Designing a minibinder against a Paenibacillus Spo0E family protein

The target was an aspartyl-phosphate phosphatase of the Spo0E family from an unclassified Paenibacillus, possibly just one domain of the protein. The binding site lay mainly along its helices, and the binder, 78 residues long, met it with strands and their adjoining loops.

Target sequence: MIPLFIVLEEERQKLNELGRNSLEQGIPIFQNDALQAQSRKVDELVIQIQRRPRNSNGIAIVVSKCN

Starting binder: SGGEEEITVDVDSPSDDDDEDLSNAKVFVVAKDENGKVVDFMSLPNAETLREAKREGRAIAKEAGAARFTLFIKRLDG

Computed backbone of the complex, before any changes:
Amino acid sequence: MIPLFIVLEEERQKLNELGRNSLEQGIPIFQNDALQAQSRKVDELVIQIQRRPRNSNGIAIVVSKCN
Amino acid sequence: SGGEEEITVDVDSPSDDDDEDLSNAKVFVVAKDENGKVVDFMSLPNAETLREAKREGRAIAKEAGAARFTLFIKRLDG
Repeated sequence: MIPLFIVLEEERQKLNELGRNSLEQGIPIFQNDALQAQSRKVDELVIQIQRRPRNSNGIAIVVSKCN
Repeated sequence: SGGEEEITVDVDSPSDDDDEDLSNAKVFVVAKDENGKVVDFMSLPNAETLREAKREGRAIAKEAGAARFTLFIKRLDG
């Protein structure tokens, strides 16, 4: 099982390449479907790895994505 | 094109009082060298405000040795 931060680094490099290529080719980044799909993959990994602890005493935290 | 924004920030320029809400936005940061060449491209999914996005972008640019960074922001409904 590969650690999550290793997977994140690999996916970030792919996003980096897609973003650089898009900008160099003049393709609008928000209209570049491959770039946006890769970005969503990276975002999910970043959130999983860098999940910020919430005040667990605050039950009113609507952060419950479980909903 | 609605809701798309580009903001270029010099790494050495302090700008910490922007609390514009980005919790419903897609944000990318681009770090560029002195010649304008892209040396890093990243997303910032955890930045909830413009201040946070600039702070993260500044850190990314410093790590890459860049003089400036640009934030690309698209606000999403929701």

The site ran from target R12 to Q50 and mixed nonpolar side chains, including L15, L23, I29, F30, L35 and V46, with polar ones such as N16, S39 and D43. K65 and N67 lay in a target loop. All structures and binding outcomes here were computed, with none measured.

The first step was N46L, in a binder loop where the asparagine hydrogen-bonded to target Q50. It yielded a tighter predicted binder and was kept. The leucine lay against target V46 and Q50, so covering nonpolar surface was probably worth more here than the hydrogen bond.

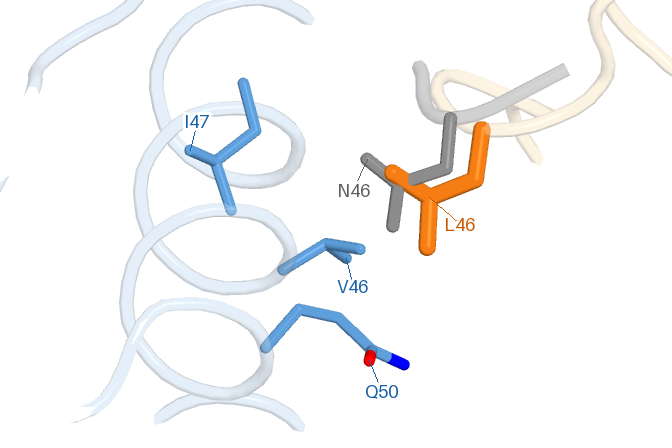
Binder N46L with target V46, I47 and Q50, showing the old side chain in gray, the new one in orange and target residues in blue. Here and below, any dashes link polar atoms that lie close in one sampled model; the description keeps to bonds found in a majority of the models.

Next came S43F in the binder's third strand, where serine hydrogen-bonded to target D43. The variant was predicted to bind far less strongly than the best design so far. The ring reached target L15, S39 and V42, but the hydrogen bond was gone, and binder K26 lost its salt bridge to D43 and its contact with target F30 while sitting near the like-charged target R40. The bulk seems to have upset a polar network.

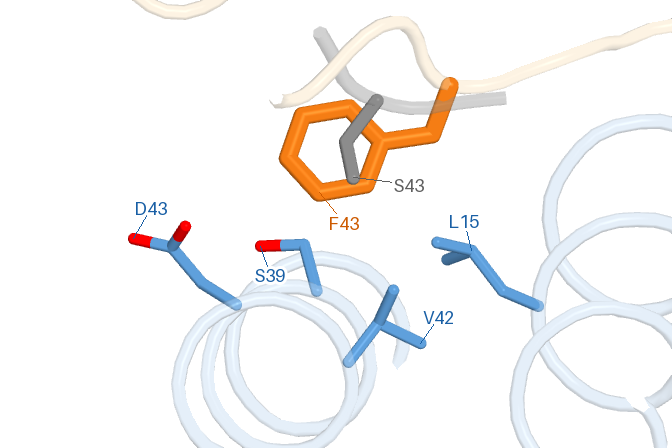
Binder S43F with target L15, S39, V42 and D43.

Step three paired F41Y with L46V. Binder F41, in the third strand, nestled among target L15, N16, G19, L23, I29 and L35, while binder L46 covered target V46 and Q50. Together the mutations shifted predicted binding sharply for the worse. The complex could not be modeled reliably, leaving no new contacts to read. A hydroxyl in a greasy pocket and a shorter side chain at 46 were both plausible costs.

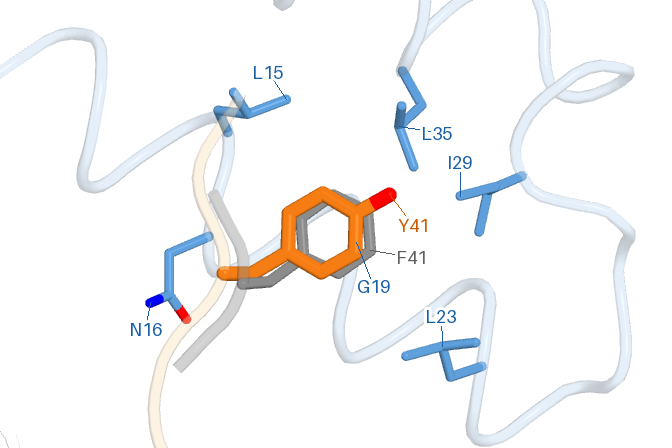
Binder F41Y with target L15, N16, G19, L23, I29 and L35.

V39I and D40Q were evaluated together in the same strand, where the valine grazed target N16 and the aspartate hydrogen-bonded to it. This binder was predicted to bind more strongly, and both mutations were carried forward. Isoleucine still only grazed N16, glutamine kept the hydrogen bond, and binder V38 picked up contact with target L23. The strand may have settled better, though neither mutation could be credited alone.

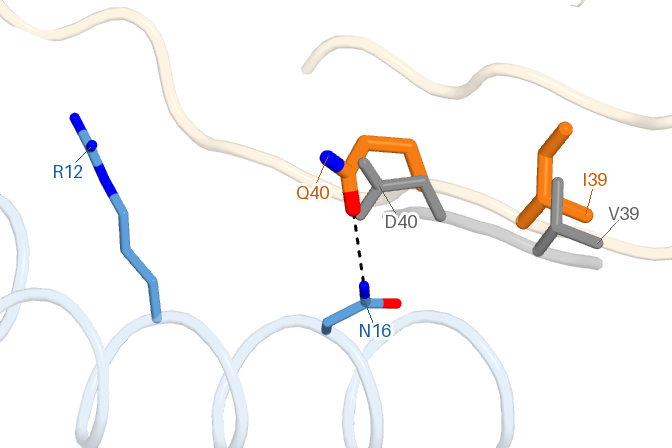
Binder D40Q and V39I with target R12 and N16.

Step five combined L22Y, L44E and K74Y. In the binder's loops, L22 made a backbone hydrogen bond to target K65 and L44 brushed the same residue; K74, in the fourth strand, rested against target F30. The combination yielded a much looser predicted binder. Y22 lost the hydrogen bond, E44 had no lasting target contact, and Y74 still met F30. Weaker anchoring at K65 may have contributed.

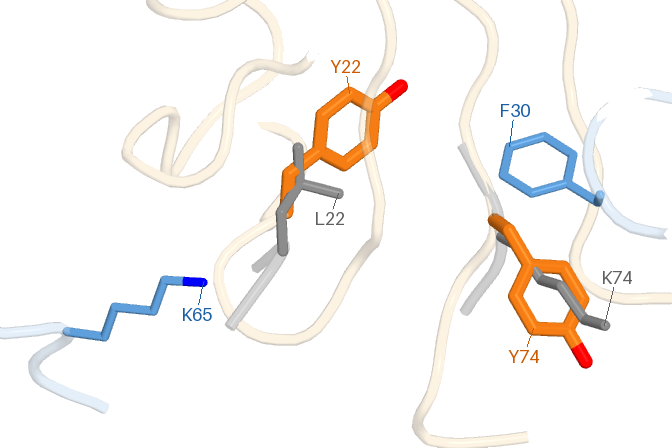
Binder K74Y and L22Y with target F30 and K65.

G2P, P14E and E48N changed binder loop residues that had no persistent contact with the target. The variant was predicted to bind more strongly and became the best design so far, with all three retained. Only N48 reached the target, lightly touching K65. The contacts did little to explain the gain.

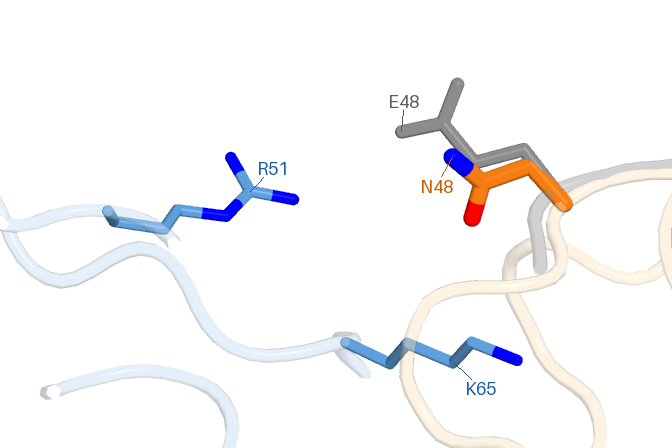
Binder E48N with target R51 and K65.

L76K replaced a leucine near the binder's C terminus that skimmed target N67. It left predicted binding about where it was and was not adopted. The lysine made no steady contact, suggesting that the leucine's had been worth little.

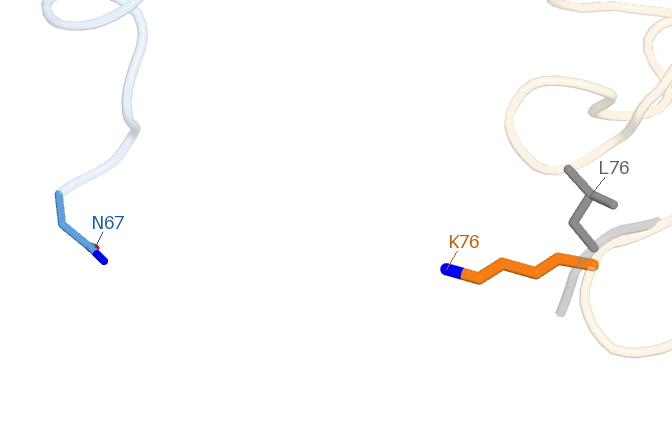
Binder L76K with target N67.

Step eight evaluated I73L with L76N. Binder I73, in the fourth strand, was at the fringe of target F30, and L76 at the fringe of target N67. This binder was predicted to bind about as strongly as the best design so far, which stayed unchanged. L73 kept the faint contact and N76 made none that lasted, as suited peripheral positions.

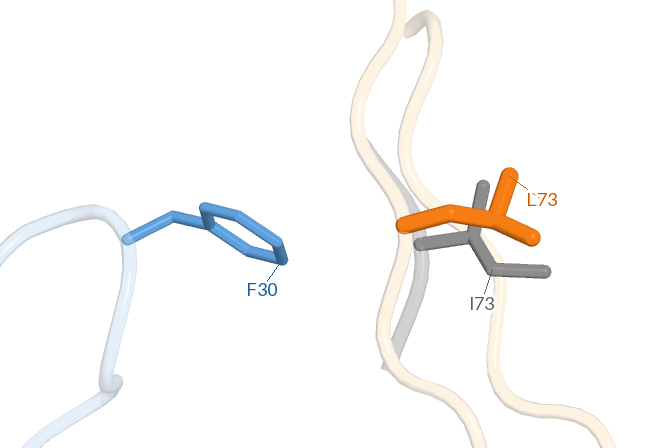
Binder I73L with target F30.

V30K went into the binder's second strand, where valine leaned against target L23. It yielded a far looser predicted binder. Lysine still reached L23, but the neighbors rearranged. Binder F28 gained target L15 and lost Q36, binder F41 and M42 gained target N16, and binder K26 and V38 lost target F30 and R20, respectively. A long, charged side chain was probably a poor fit against this nonpolar surface.

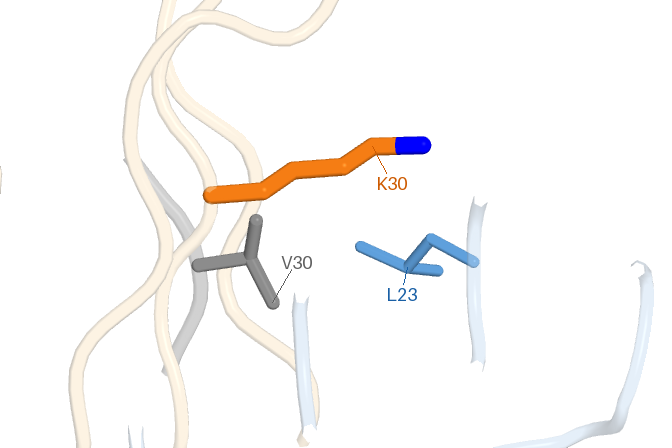
Binder V30K with target L23.

F72Y added a hydroxyl to a fourth-strand ring lying against target I29 and F30. The variant was predicted to bind about as strongly as the best design so far and was not kept. Tyrosine held both contacts, although binder F28 lost touch with target L35. There was apparently room for the hydroxyl but no benefit from it.

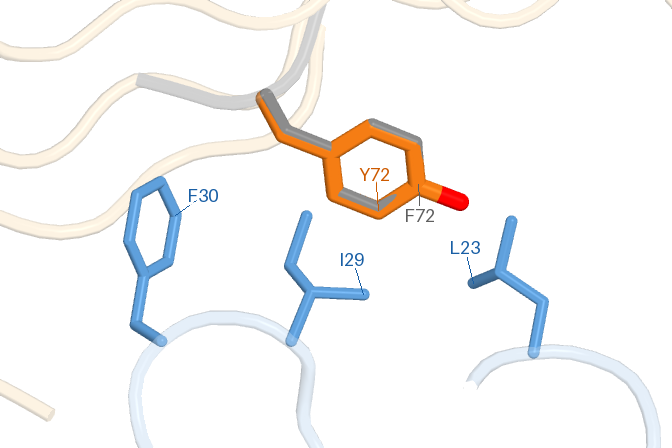
Binder F72Y with target L23, I29 and F30.

K26E reversed a charge in the second strand. The binder's lysine lay along target F30, hydrogen-bonded to S39 and formed a salt bridge with D43. The mutation shifted predicted binding unfavorably. Glutamate merely brushed target F30 and Q36, and the likely cost was the loss of both polar interactions, since a carboxylate could not take over the pairing with D43.

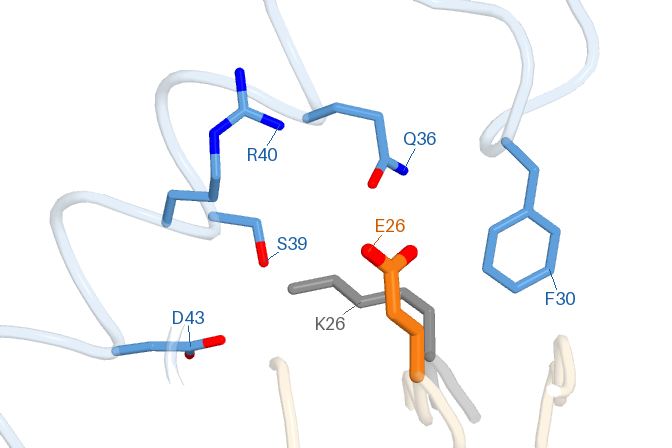
Binder K26E with target F30, Q36, S39, R40 and D43.

Step twelve evaluated E4F in the binder's first strand, where glutamate rested against target F30. This binder was predicted to bind much more weakly. The new ring also met F30, so the contacts did not explain the drop. Offering one aromatic ring to another was evidently not enough.

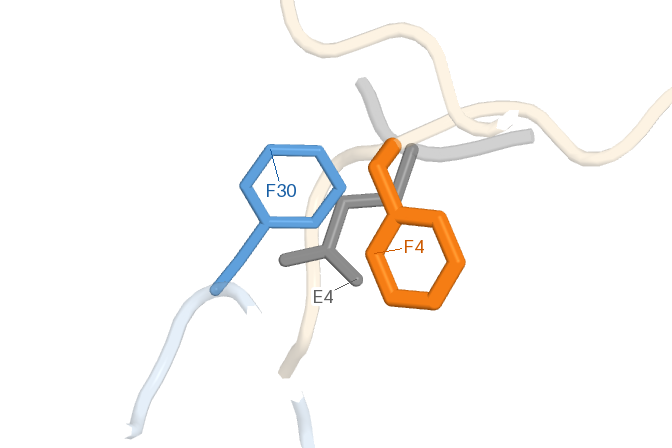
Binder E4F with target F30.

K26R returned to the binder lysine that engaged target F30, S39 and D43, this time preserving its charge. It yielded a looser predicted binder. Arginine hydrogen-bonded to target Q36 and S39, but gave up F30 and the salt bridge and came close to the positive target R40. Taken with K26E, this suggested that lysine's shape mattered as well as its charge.

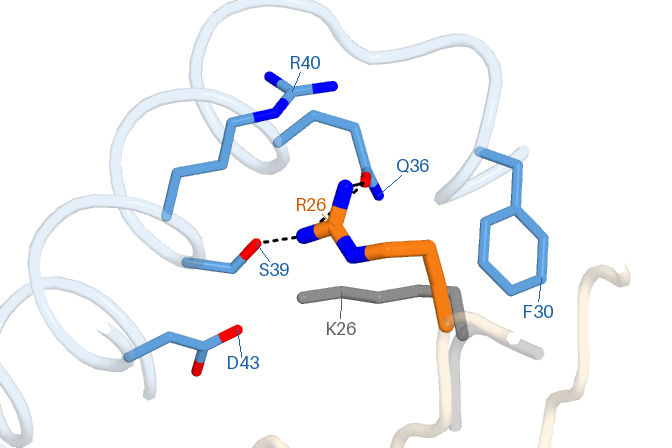
Binder K26R with target F30, Q36, S39, R40 and D43.

Step fourteen combined L44D, L46A and F72E. Binder L44 brushed target K65, L46 covered target V46 and Q50, and F72 lay against target I29 and F30. The variant was predicted to bind far less strongly, and its pose moved. D44 grazed target R12, A46 had no lasting contact, E72 kept only F30, and binder F28 lost target L35. Stripping nonpolar contact from separate parts of the interface was the likely cause, though the shares could not be separated.

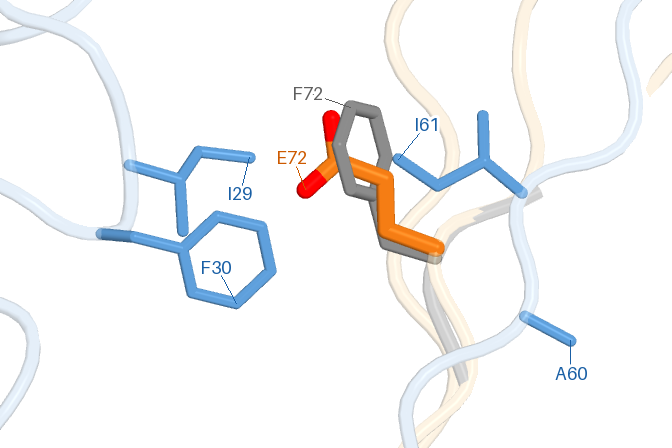
Binder F72E with target I29, F30, A60 and I61, with the old binder laid onto the new pose.

N24G, A25D and I39L came next. Binder N24, in a loop, had no steady target contact; A25, in the second strand, skimmed target K65; and I39 skimmed target N16 and R20. The set shifted predicted binding unfavorably. Neither G24 nor D25 engaged the target, and L39 kept only a light touch on R20. Such small losses explained little, though glycine and aspartate may have unsettled the start of the strand.

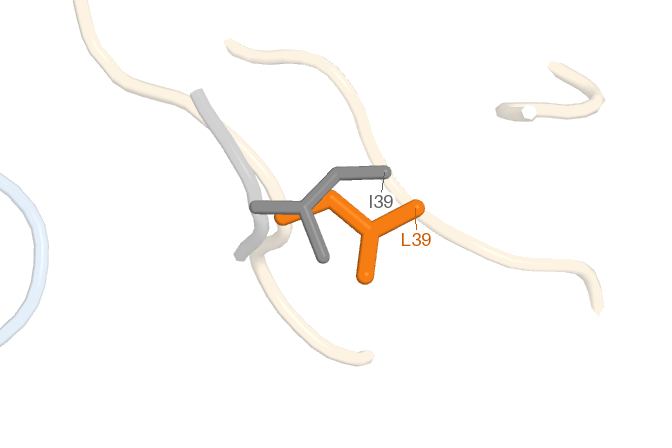
Binder I39L, with no target residue close enough to be drawn.

F28H and V38A were evaluated together. Binder F28, in the second strand, spanned target I29, F30, L35, Q36 and S39. Binder V38, in a loop, lay against target R20 and L23, with a backbone hydrogen bond to R20. This binder was predicted to bind more weakly. Histidine kept I29 and F30 and hydrogen-bonded to Q36 but lost L35 and S39, while alanine only grazed its partners. Binder F41 gained a backbone hydrogen bond to target N16, yet the new bonds apparently did not repay the lost contacts.

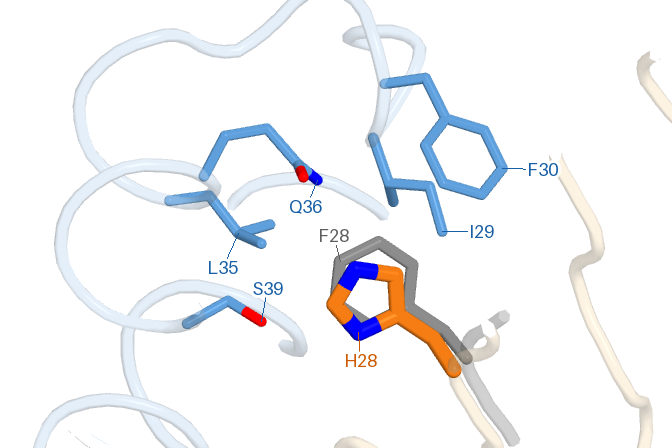
Binder F28H with target I29, F30, L35, Q36 and S39.

F41W enlarged the binder ring seated among target L15, G19, L23, I29 and L35. It yielded a far looser predicted binder. Tryptophan gained target N16 but lost L35, binder F28 also lost L35, and binder V30 and V38 both came away from target L23. The larger ring probably propped the surfaces apart, and a pocket sized for phenylalanine would also fit the earlier result involving tyrosine.

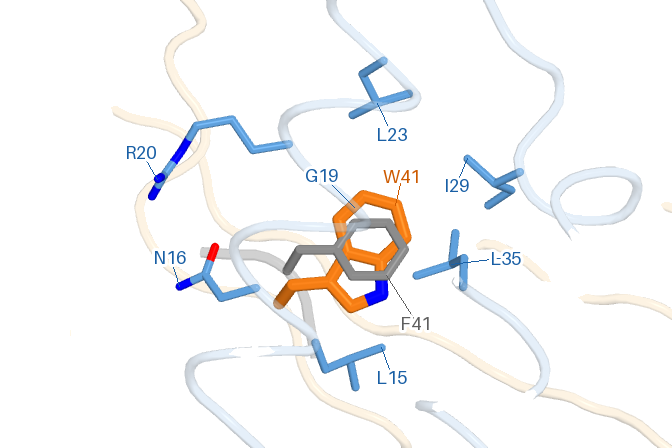
Binder F41W with target L15, N16, G19, R20, L23, I29 and L35.

The best design overall was the one reached in step six, carrying G2P, P14E, V39I, D40Q, N46L and E48N. It was predicted to bind far better than the starting binder, with a confidently modeled interface.

Final binder: SPGEEEITVDVDSESDDDDEDLSNAKVFVVAKDENGKVIQFMSLPLANTLREAKREGRAIAKEAGAARFTLFIKRLDG

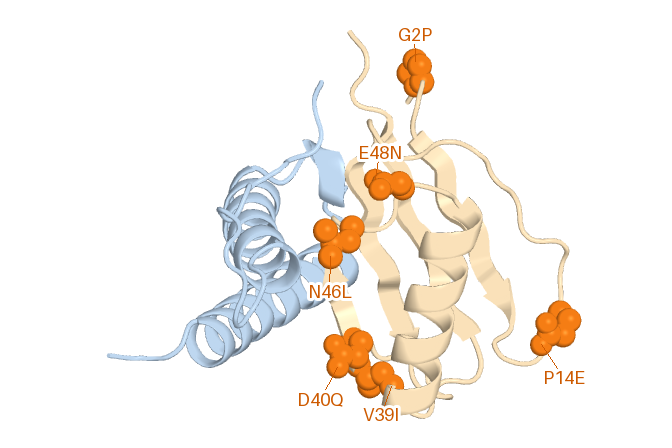
The whole final complex, with the target in pale blue, the binder in pale orange and side chains that differ from the start as orange spheres.

For this target, the predictions favored a closely fitted nonpolar center. That meant phenylalanine at binder 41 in the pocket around target L15, G19, L23, I29 and L35, and a small nonpolar residue at binder 30 against target L23. Phenylalanine or tyrosine served at binder 72 against target I29 and F30, and leucine at binder 46 extended the cover to target V46 and Q50. Binder F28 and V38 also looked worth keeping, though they were only changed together.

Around that center, the predictions favored lysine at binder 26 and a small hydrogen-bonding side chain at binder 43, both engaging target D43. The favored design also had glutamine at binder 40 bonded to target N16, and backbone hydrogen bonds from binder L22 and A47 to target K65, while binder 76 tolerated change. The predictions argued against larger rings at binder 41, phenylalanine at 4 or 43, lysine at 30, and either glutamate or arginine at 26.